# Designing a minibinder against an alphaproteobacterial surface antigen domain-containing protein

The target is a surface antigen domain-containing protein from Alphaproteobacteria.

Target sequence: MKPLAVTAFVFAAMVGFGTGSHAKPLSRIIAEMGLSPADFNVVNATADSMLENGAPPVGTERNWTSQDSGSKGTIRVRDVRDNCVHFQHLIQPEGTEQVREVRTRRCQDAGGAWILTP

Starting binder: MSKKEKIIEAMAEVLLEHSDKFKDAVKSILSGGRPPSIAINNLTQLIAYFVPDEEFDEILDELVRRAKERGVTEEELEEVLRRIRELKAAQ

Co-folded model of the target and the binder:
Amino acid sequence: MKPLAVTAFVFAAMVGFGTGSHAKPLSRIIAEMGLSPADFNVVNATADSMLENGAPPVGTERNWTSQDSGSKGTIRVRDVRDNCVHFQHLIQPEGTEQVREVRTRRCQDAGGAWILTP
Amino acid sequence: MSKKEKIIEAMAEVLLEHSDKFKDAVKSILSGGRPPSIAINNLTQLIAYFVPDEEFDEILDELVRRAKERGVTEEELEEVLRRIRELKAAQ
């Protein structure tokens, strides 16, 4: 018989703060990126440029660097569906060799703007 | 100065007075040659995503006050305020 404690732990994590019961809050996604407001703005400007002419092809990629912090990263389009573009971010904060991977999406609203969406 | 540019100045001023953490982001947005609607969107995201919940209402009240100082009415700012609140609520 499977240990109930393991199952309860997984459900508690999914119901509690780890899974958030539903969609992950934007504040948590942004925290996972580990970026200052300045670096987040660089990422936004880069994503905006990739979306300038509508949803780009899957595999479209752009690099960015932050002169403020020395952080750098890559944004790649992994999927385009349901009026959303799904991005993969590879982020290397300055002073570390560890690369962080975060997935985000931007969905087009009724006015045509691409909005960072949980 | 256009209405959008006055709104941008008000948003930038509010963020800069709120916290030094916004200094470089705001400088980048203002100096980046962006269309005003894009700059407003970028500043909207900074307010919605990086201002703590307990400070959020005060920041919006201050934005209204500073926009009014520049001759922008609350009605003219309504779209921006609505958008900031929508993004904040989506979290």

All structures and outcomes here are computed predictions, not experimental measurements.

## Design 1

Q: In the starting binder, our first incumbent, Phe22 (helix 2) rests on target Pro37, and Phe50 (helix 3) on target Pro37 and Phe40. Is p.Phe22Arg + p.Phe50Ser predicted to bind more strongly?

A: No, far more weakly. The variant has no reliable placement on the target. Exchanging both rings for polar side chains probably strips the hydrophobic cover from target Pro37.

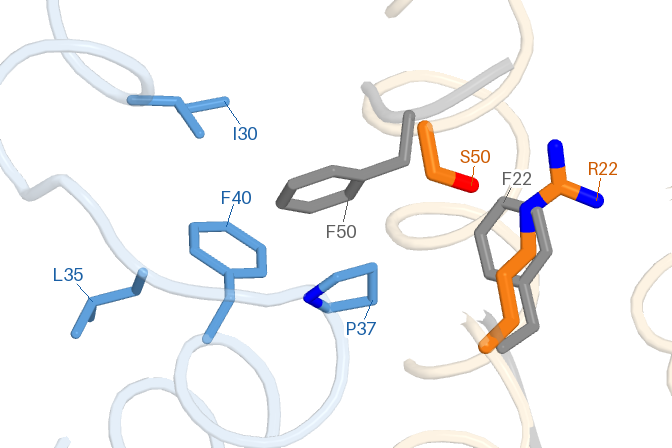
p.Phe22Arg + p.Phe50Ser laid onto the incumbent's pose, with old side chains gray, new ones orange, and target Ile30, Leu35, Pro37 and Phe40 blue. Throughout, dashed lines are the polar contacts of just the one model drawn; the discussion ignores those that don't recur across predictions.

## Design 2

Q: Binder Ile29 (helix 2) lies against target Asn41, and binder Tyr49 (helix 3) against target Leu26, Ile30 and Phe40. Would p.Ile29Ser + p.Tyr49Ile be a gain or a loss for binding?

A: A large predicted loss, with no dependable binding arrangement. Both side chains shrink, so packing may suffer at either site.

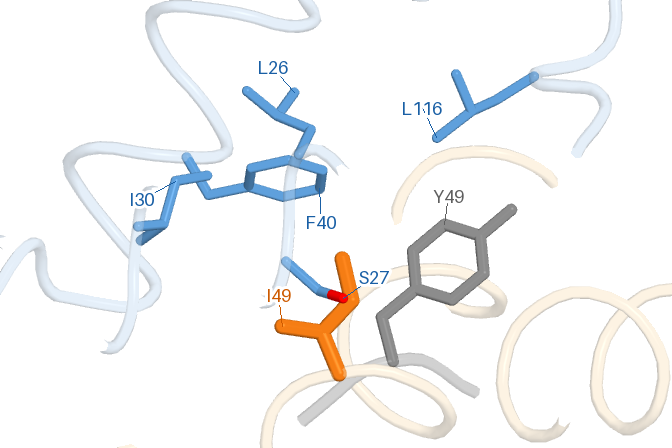
p.Tyr49Ile beside target Leu26, Ser27, Ile30, Phe40 and Leu116.

## Design 3

Q: Binder Ala25 (helix 2) touches target Pro37 and Ala38, while binder Asn42 (helix 3) hydrogen-bonds to target Asp48. Does p.Ala25Glu + p.Asn42Lys make a better binder?

A: No, a much worse one is predicted, and its position is uncertain. Lysine might seem a good partner for aspartate, but it may miss asparagine's geometry, or glutamate may crowd the space alanine occupies.

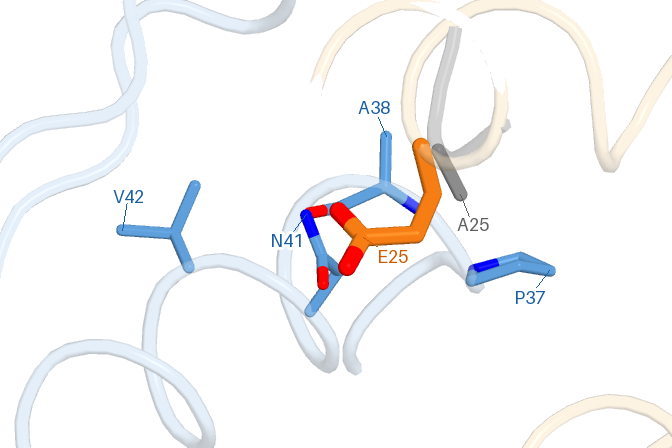
p.Ala25Glu laid onto the incumbent's pose, near target Pro37, Ala38, Asn41 and Val42.

## Design 4

Q: Binder Ile29 contacts target Asn41, and the binder's terminal Gln91 contacts target Ser27. Is p.Ile29Ser + p.Gln91Lys expected to bind more strongly than the incumbent?

A: No, far more weakly, and no convincing complex emerges. The replacement shared with design 2 casts suspicion on binder Ser29, although neither design isolates it.

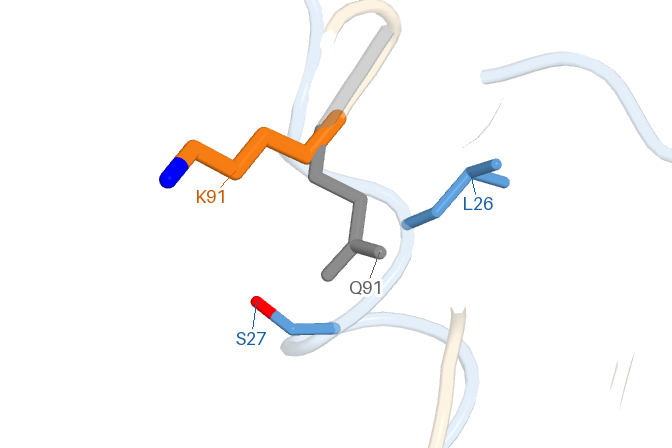
p.Gln91Lys laid onto the incumbent's pose, near target Leu26 and Ser27.

## Design 5

Q: In binder helix 3, Ala39 has no steady target contact, while Tyr49 meets target Leu26, Ile30 and Phe40. Would p.Ala39Lys + p.Tyr49Phe be a gain or a loss?

A: A large predicted gain, and both replacements carry forward. Binder Phe49 keeps tyrosine's partners and adds target Ser27 and Leu116, while binder Lys39 finds no consistent partner. Without its hydroxyl, the ring probably settles better into this mostly hydrophobic patch, though the lysine may also contribute.

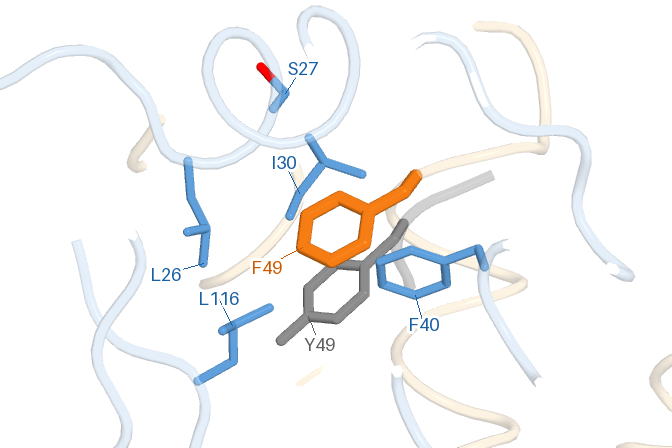
p.Tyr49Phe among target Leu26, Ser27, Ile30, Phe40 and Leu116.

## Design 6

Q: Binder Phe49 now nestles among target Leu26, Ser27, Ile30, Phe40 and Leu116. Does p.Phe49Glu make a better binder?

A: No, a far worse one is predicted. Glu49 retains only target Ile30, and binder Arg34 trades its hydrogen bond to target Asn41 for a salt bridge with target Glu52. A carboxylate is costly to remove from water and probably cannot stand in for a ring among nonpolar neighbors.

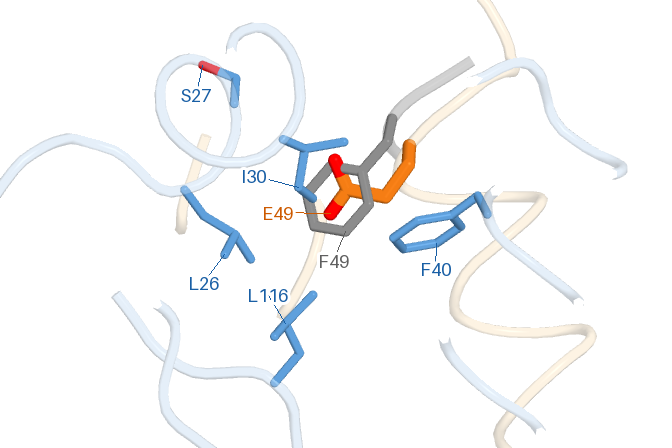
p.Phe49Glu with target Leu26, Ser27, Ile30, Phe40 and Leu116.

## Design 7

Q: Binder Phe50 covers target Ser36, Pro37 and Phe40, and binder Gln91 grazes target Pro25 and Ser27. Is p.Phe50Leu + p.Gln91Val predicted to be a stronger binder?

A: No, much weaker, with no trustworthy placement. Leucine is hydrophobic too, but may lack the flat surface this site needs. The valine's share is unknown.

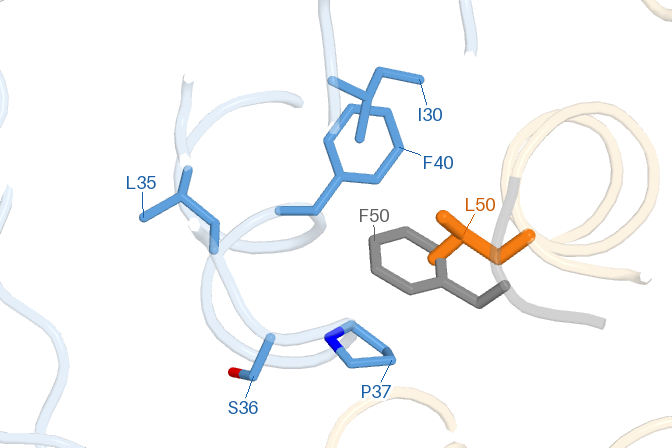
p.Phe50Leu near target Ile30, Leu35, Ser36, Pro37 and Phe40.

## Design 8

Q: Binder Gly32, in helix 2, makes no sustained contact with the target. Would p.Gly32Ser be a gain or a loss?

A: A predicted gain, making this the incumbent. Ser32 has no steady partner either, but nearby binder Arg34 moves its hydrogen bond from target Asn41 to the backbone of target Ala45. Serine is less flexible than glycine and may help position the following loop.

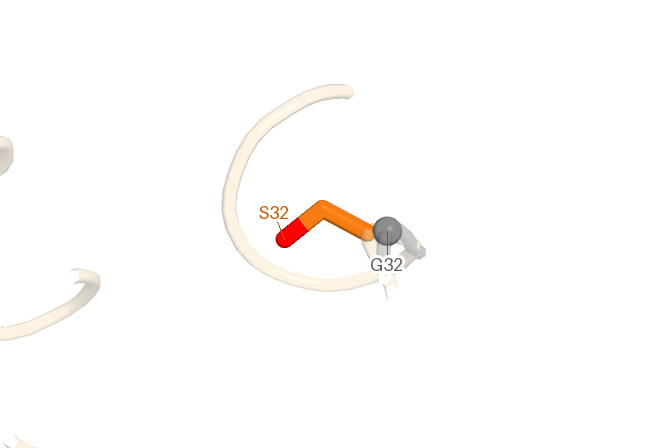
p.Gly32Ser, with no target residue close enough to draw.

## Design 9

Q: From that loop, binder Arg34 hydrogen-bonds to the backbone of target Ala45. Does p.Arg34Asn improve the binder?

A: No, predicted binding is far worse. Asn34 makes no lasting contact, probably because it is too short. Binder Asn42 also loses its bond to target Asp48, and binder Arg83 leaves target Ile115, suggesting that Arg34 steadies the wider interface.

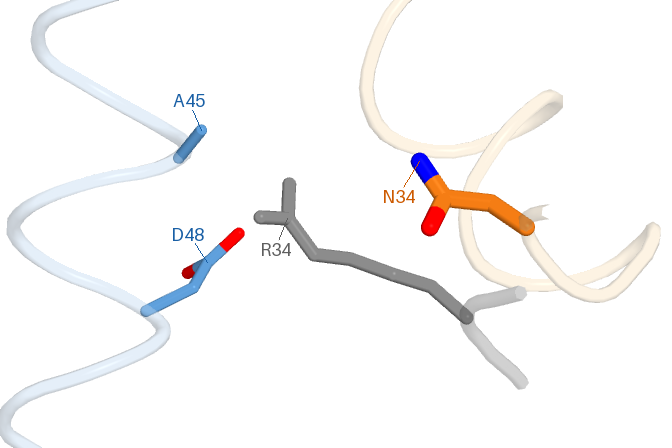
p.Arg34Asn near target Ala45 and Asp48.

## Design 10

Q: Binder Lys3 (helix 1) has no regular target partner, while binder Asp24 (helix 2) sits near target Asp68. Is p.Lys3Leu + p.Asp24Ser predicted to bind more strongly than the incumbent?

A: Yes, and both replacements are kept. Binder Ser24 hydrogen-bonds to target Asp68, binder Ala25 gains contact with target Asn41, and binder Leu3 has no steady contact. Exchanging repulsion between negative charges for a hydrogen bond is the likely benefit, though the serine is not tested alone.

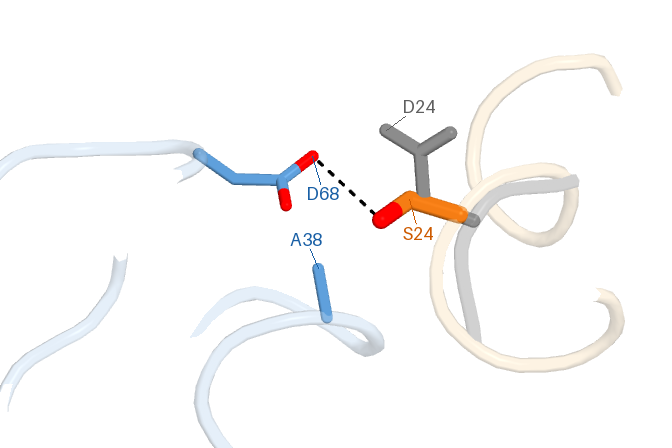
p.Asp24Ser beside target Ala38 and Asp68.

## Design 11

Q: Binder Ser28 (helix 2) hydrogen-bonds to target Asn41, and binder Phe49 occupies the target's hydrophobic patch. Would p.Ser28Glu + p.Phe49Ile be a gain or a loss?

A: A large computed loss. Glu28 keeps the hydrogen bond, but Ile49 misses target Ser27 and Leu116. The incumbent's salt bridge from binder Arg34 to target Glu52 also shifts to target Asp48. Isoleucine's shorter reach is a plausible cause, as is the added charge.

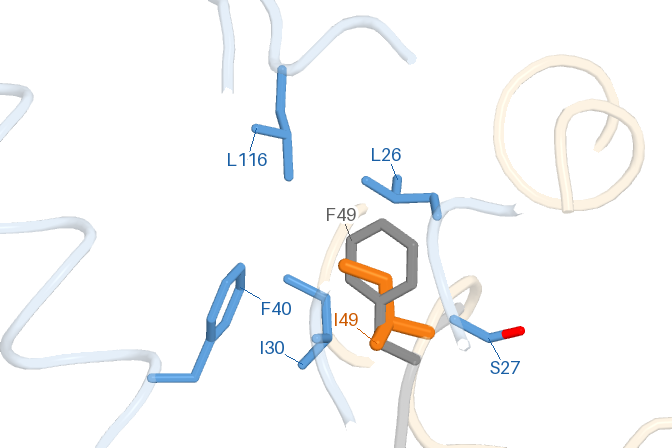
p.Phe49Ile among target Leu26, Ser27, Ile30, Phe40 and Leu116.

## Design 12

Q: The incumbent still has Ser28 bonded to target Asn41 and Phe49 in the hydrophobic patch. Does p.Ser28Gly + p.Phe49Glu make a better binder?

A: No, a far worse one is expected. Gly28 only brushes target Asn41, Glu49 skims target Leu26, Ser27 and Ile30, and binder Ala90 loses its backbone hydrogen bond to target Leu26. Design 6 suggests the glutamate could suffice, and losing serine's hydroxyl may add to the cost.

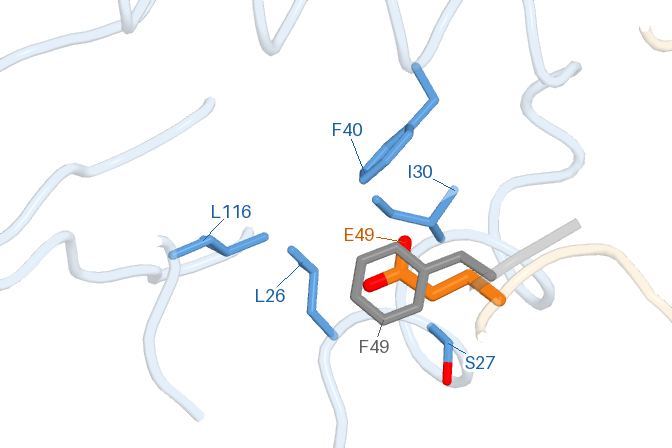
p.Phe49Glu beside target Leu26, Ser27, Ile30, Phe40 and Leu116.

## Design 13

Q: Binder Ser24 bonds to target Asp68, and binder Phe49 reaches across the patch to target Leu116. Is p.Ser24Asp + p.Phe49Met predicted to be a stronger binder?

A: No, far weaker. Asp24 again puts like charges together, while Met49 keeps the ring's partners except target Leu116. Repulsion and a more flexible side chain may both count, even though binder Phe50 picks up target Ile30.

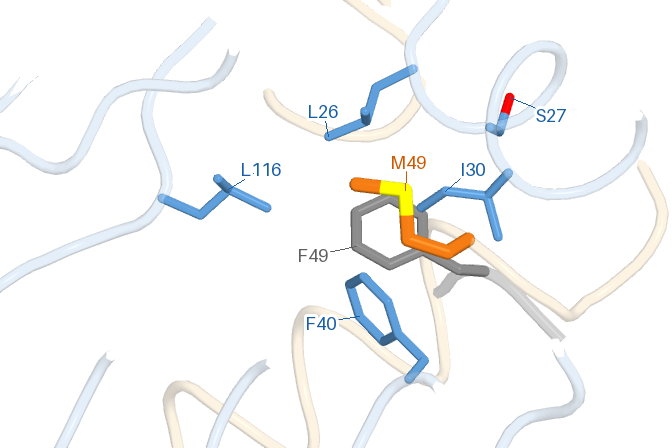
p.Phe49Met with target Leu26, Ser27, Ile30, Phe40 and Leu116.

## Design 14

Q: Binder Ala25 and Ile29 both lean on target Asn41. Would p.Ala25Leu + p.Ile29Leu be a gain or a loss?

A: A large predicted loss, leaving the bound arrangement unresolved. As in design 3, binder position 25 may lack room for a bigger side chain, but altered branching at position 29 could also matter.

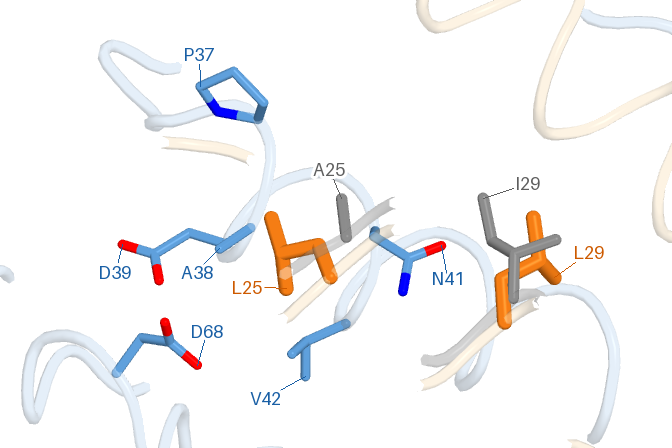
p.Ala25Leu + p.Ile29Leu laid onto the incumbent's pose, near target Pro37, Ala38, Asp39, Asn41, Val42 and Asp68.

## Design 15

Q: Binder Ile29 presents a nonpolar surface to target Asn41. Does p.Ile29Thr make a better binder?

A: No, a much worse one is predicted. Thr29 hydrogen-bonds to target Asn41, but binder Ala25 shifts from that residue to target Ala38, and binder Arg34 loses its bonds to target Ala45 and Glu52. The new hydrogen bond apparently cannot make up for isoleucine's shape and bulk.

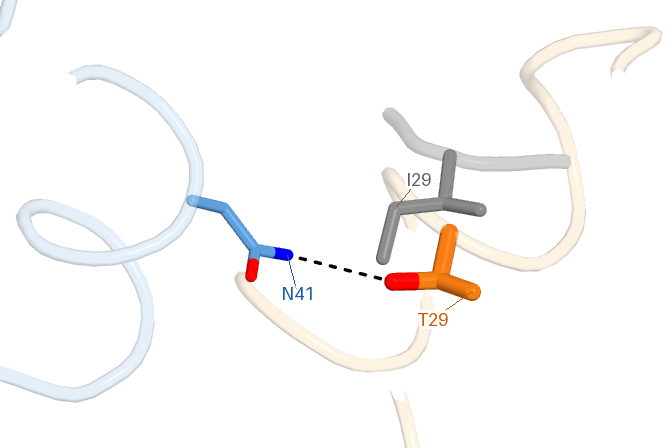
p.Ile29Thr beside target Asn41.

## Design 16

Q: Binder Phe50 lies over target Ser36, Pro37 and Phe40. Is p.Phe50Leu alone expected to bind more strongly than the incumbent?

A: No, far more weakly. Leu50 keeps target Pro37 and Phe40 but loses Ser36. Binder Phe49 also slips from target Ser27, and binder Arg34 loses its salt bridge. The ring probably helps seat the binder, consistent with designs 1 and 7.

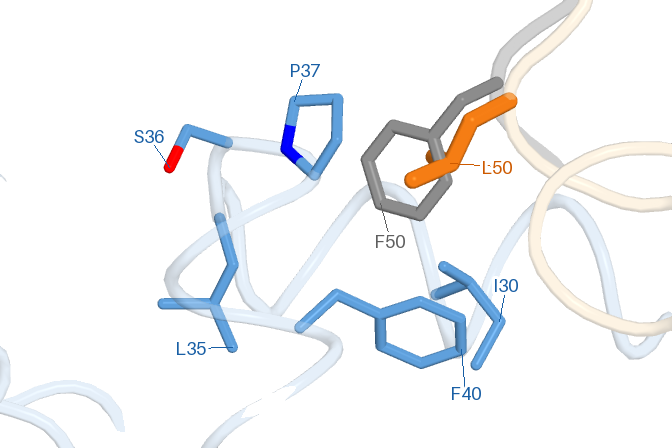
p.Phe50Leu among target Ile30, Leu35, Ser36, Pro37 and Phe40.

## Design 17

Q: Binder Leu46, in helix 3, presses against target Pro37. Would p.Leu46Val be a gain or a loss?

A: A large predicted loss. Val46 scarcely reaches the proline, binder Lys21 loses contact with it, and binder Ala25 leaves target Asn41. Valine is probably too short, and it is also less suited to helices.

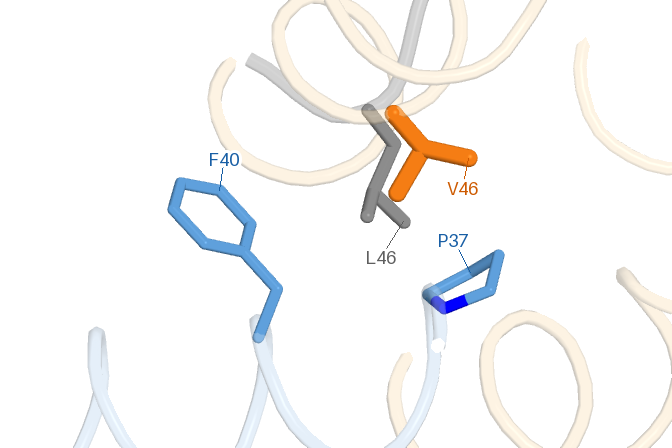
p.Leu46Val near target Pro37 and Phe40.

## Design 18

Q: Binder Ser24 hydrogen-bonds to target Asp68, while binder Val64 (helix 4) has no persistent target contact. Does p.Ser24Asp + p.Val64Ile make a better binder?

A: No, a worse one is predicted. Asp24 again faces the target's negative charge, Ile64 finds no steady partner, and binder Gln91 leaves target Pro25. Repulsion is the likeliest reading, in line with designs 10 and 13, though the isoleucine cannot be excluded.

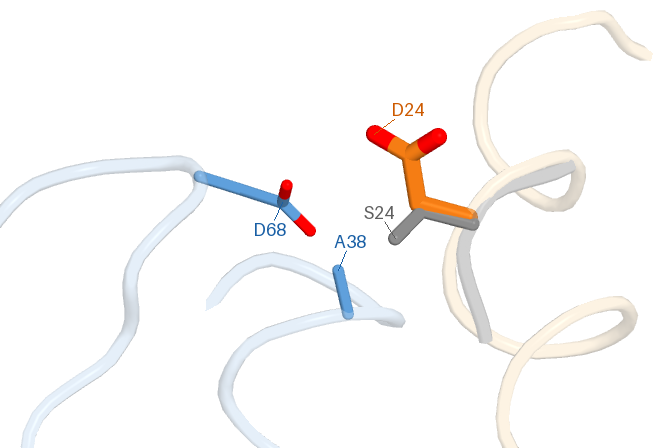
p.Ser24Asp beside target Ala38 and Asp68.

## What this target wants

The best overall is design 10, carrying p.Lys3Leu + p.Asp24Ser + p.Gly32Ser + p.Ala39Lys + p.Tyr49Phe. It is predicted to bind far better than the starting binder, with a confidently modelled interface.

Final binder: MSLKEKIIEAMAEVLLEHSDKFKSAVKSILSSGRPPSIKINNLTQLIAFFVPDEEFDEILDELVRRAKERGVTEEELEEVLRRIRELKAAQ

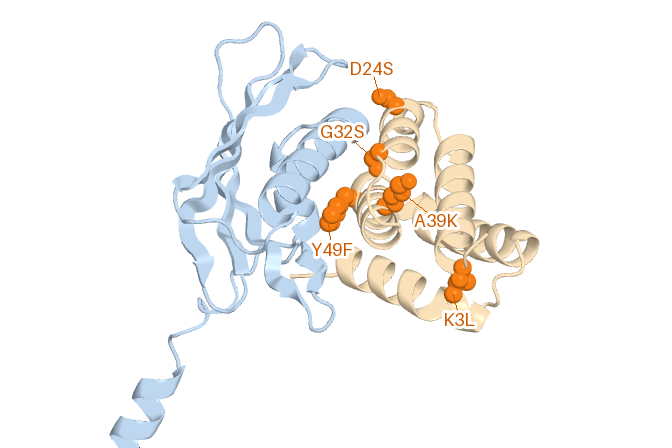
The final complex, with the target pale blue, the binder pale orange, and side chains that differ from the start as orange spheres.

The predictions favor a hydrophobic center on binder helix 3: phenylalanine at position 49 for the patch around target Leu26, Ile30, Phe40 and Leu116, with phenylalanine at 50 and leucine at 46 over target Pro37. Binder Lys21 and Phe22 flank that proline.

On binder helix 2, they favor isoleucine at 29 against target Asn41 and serine over glycine at 32. Paired replacements also suggest a small residue at 25 and a neutral hydrogen-bond donor at 24. In the following loop, arginine's length and charge at 34 appear to suit the target's Ala45 backbone and Glu52. Binder Ser28, Asn42 and Gln45 supply hydrogen bonds, and binder Arg83, Leu87 and Ala90 extend the interface, though none of these is tested alone.

The predictions disfavor charge in the hydrophobic patch, an acidic residue facing target Asp68, and smaller side chains at the packing positions, even when the replacement looks conservative.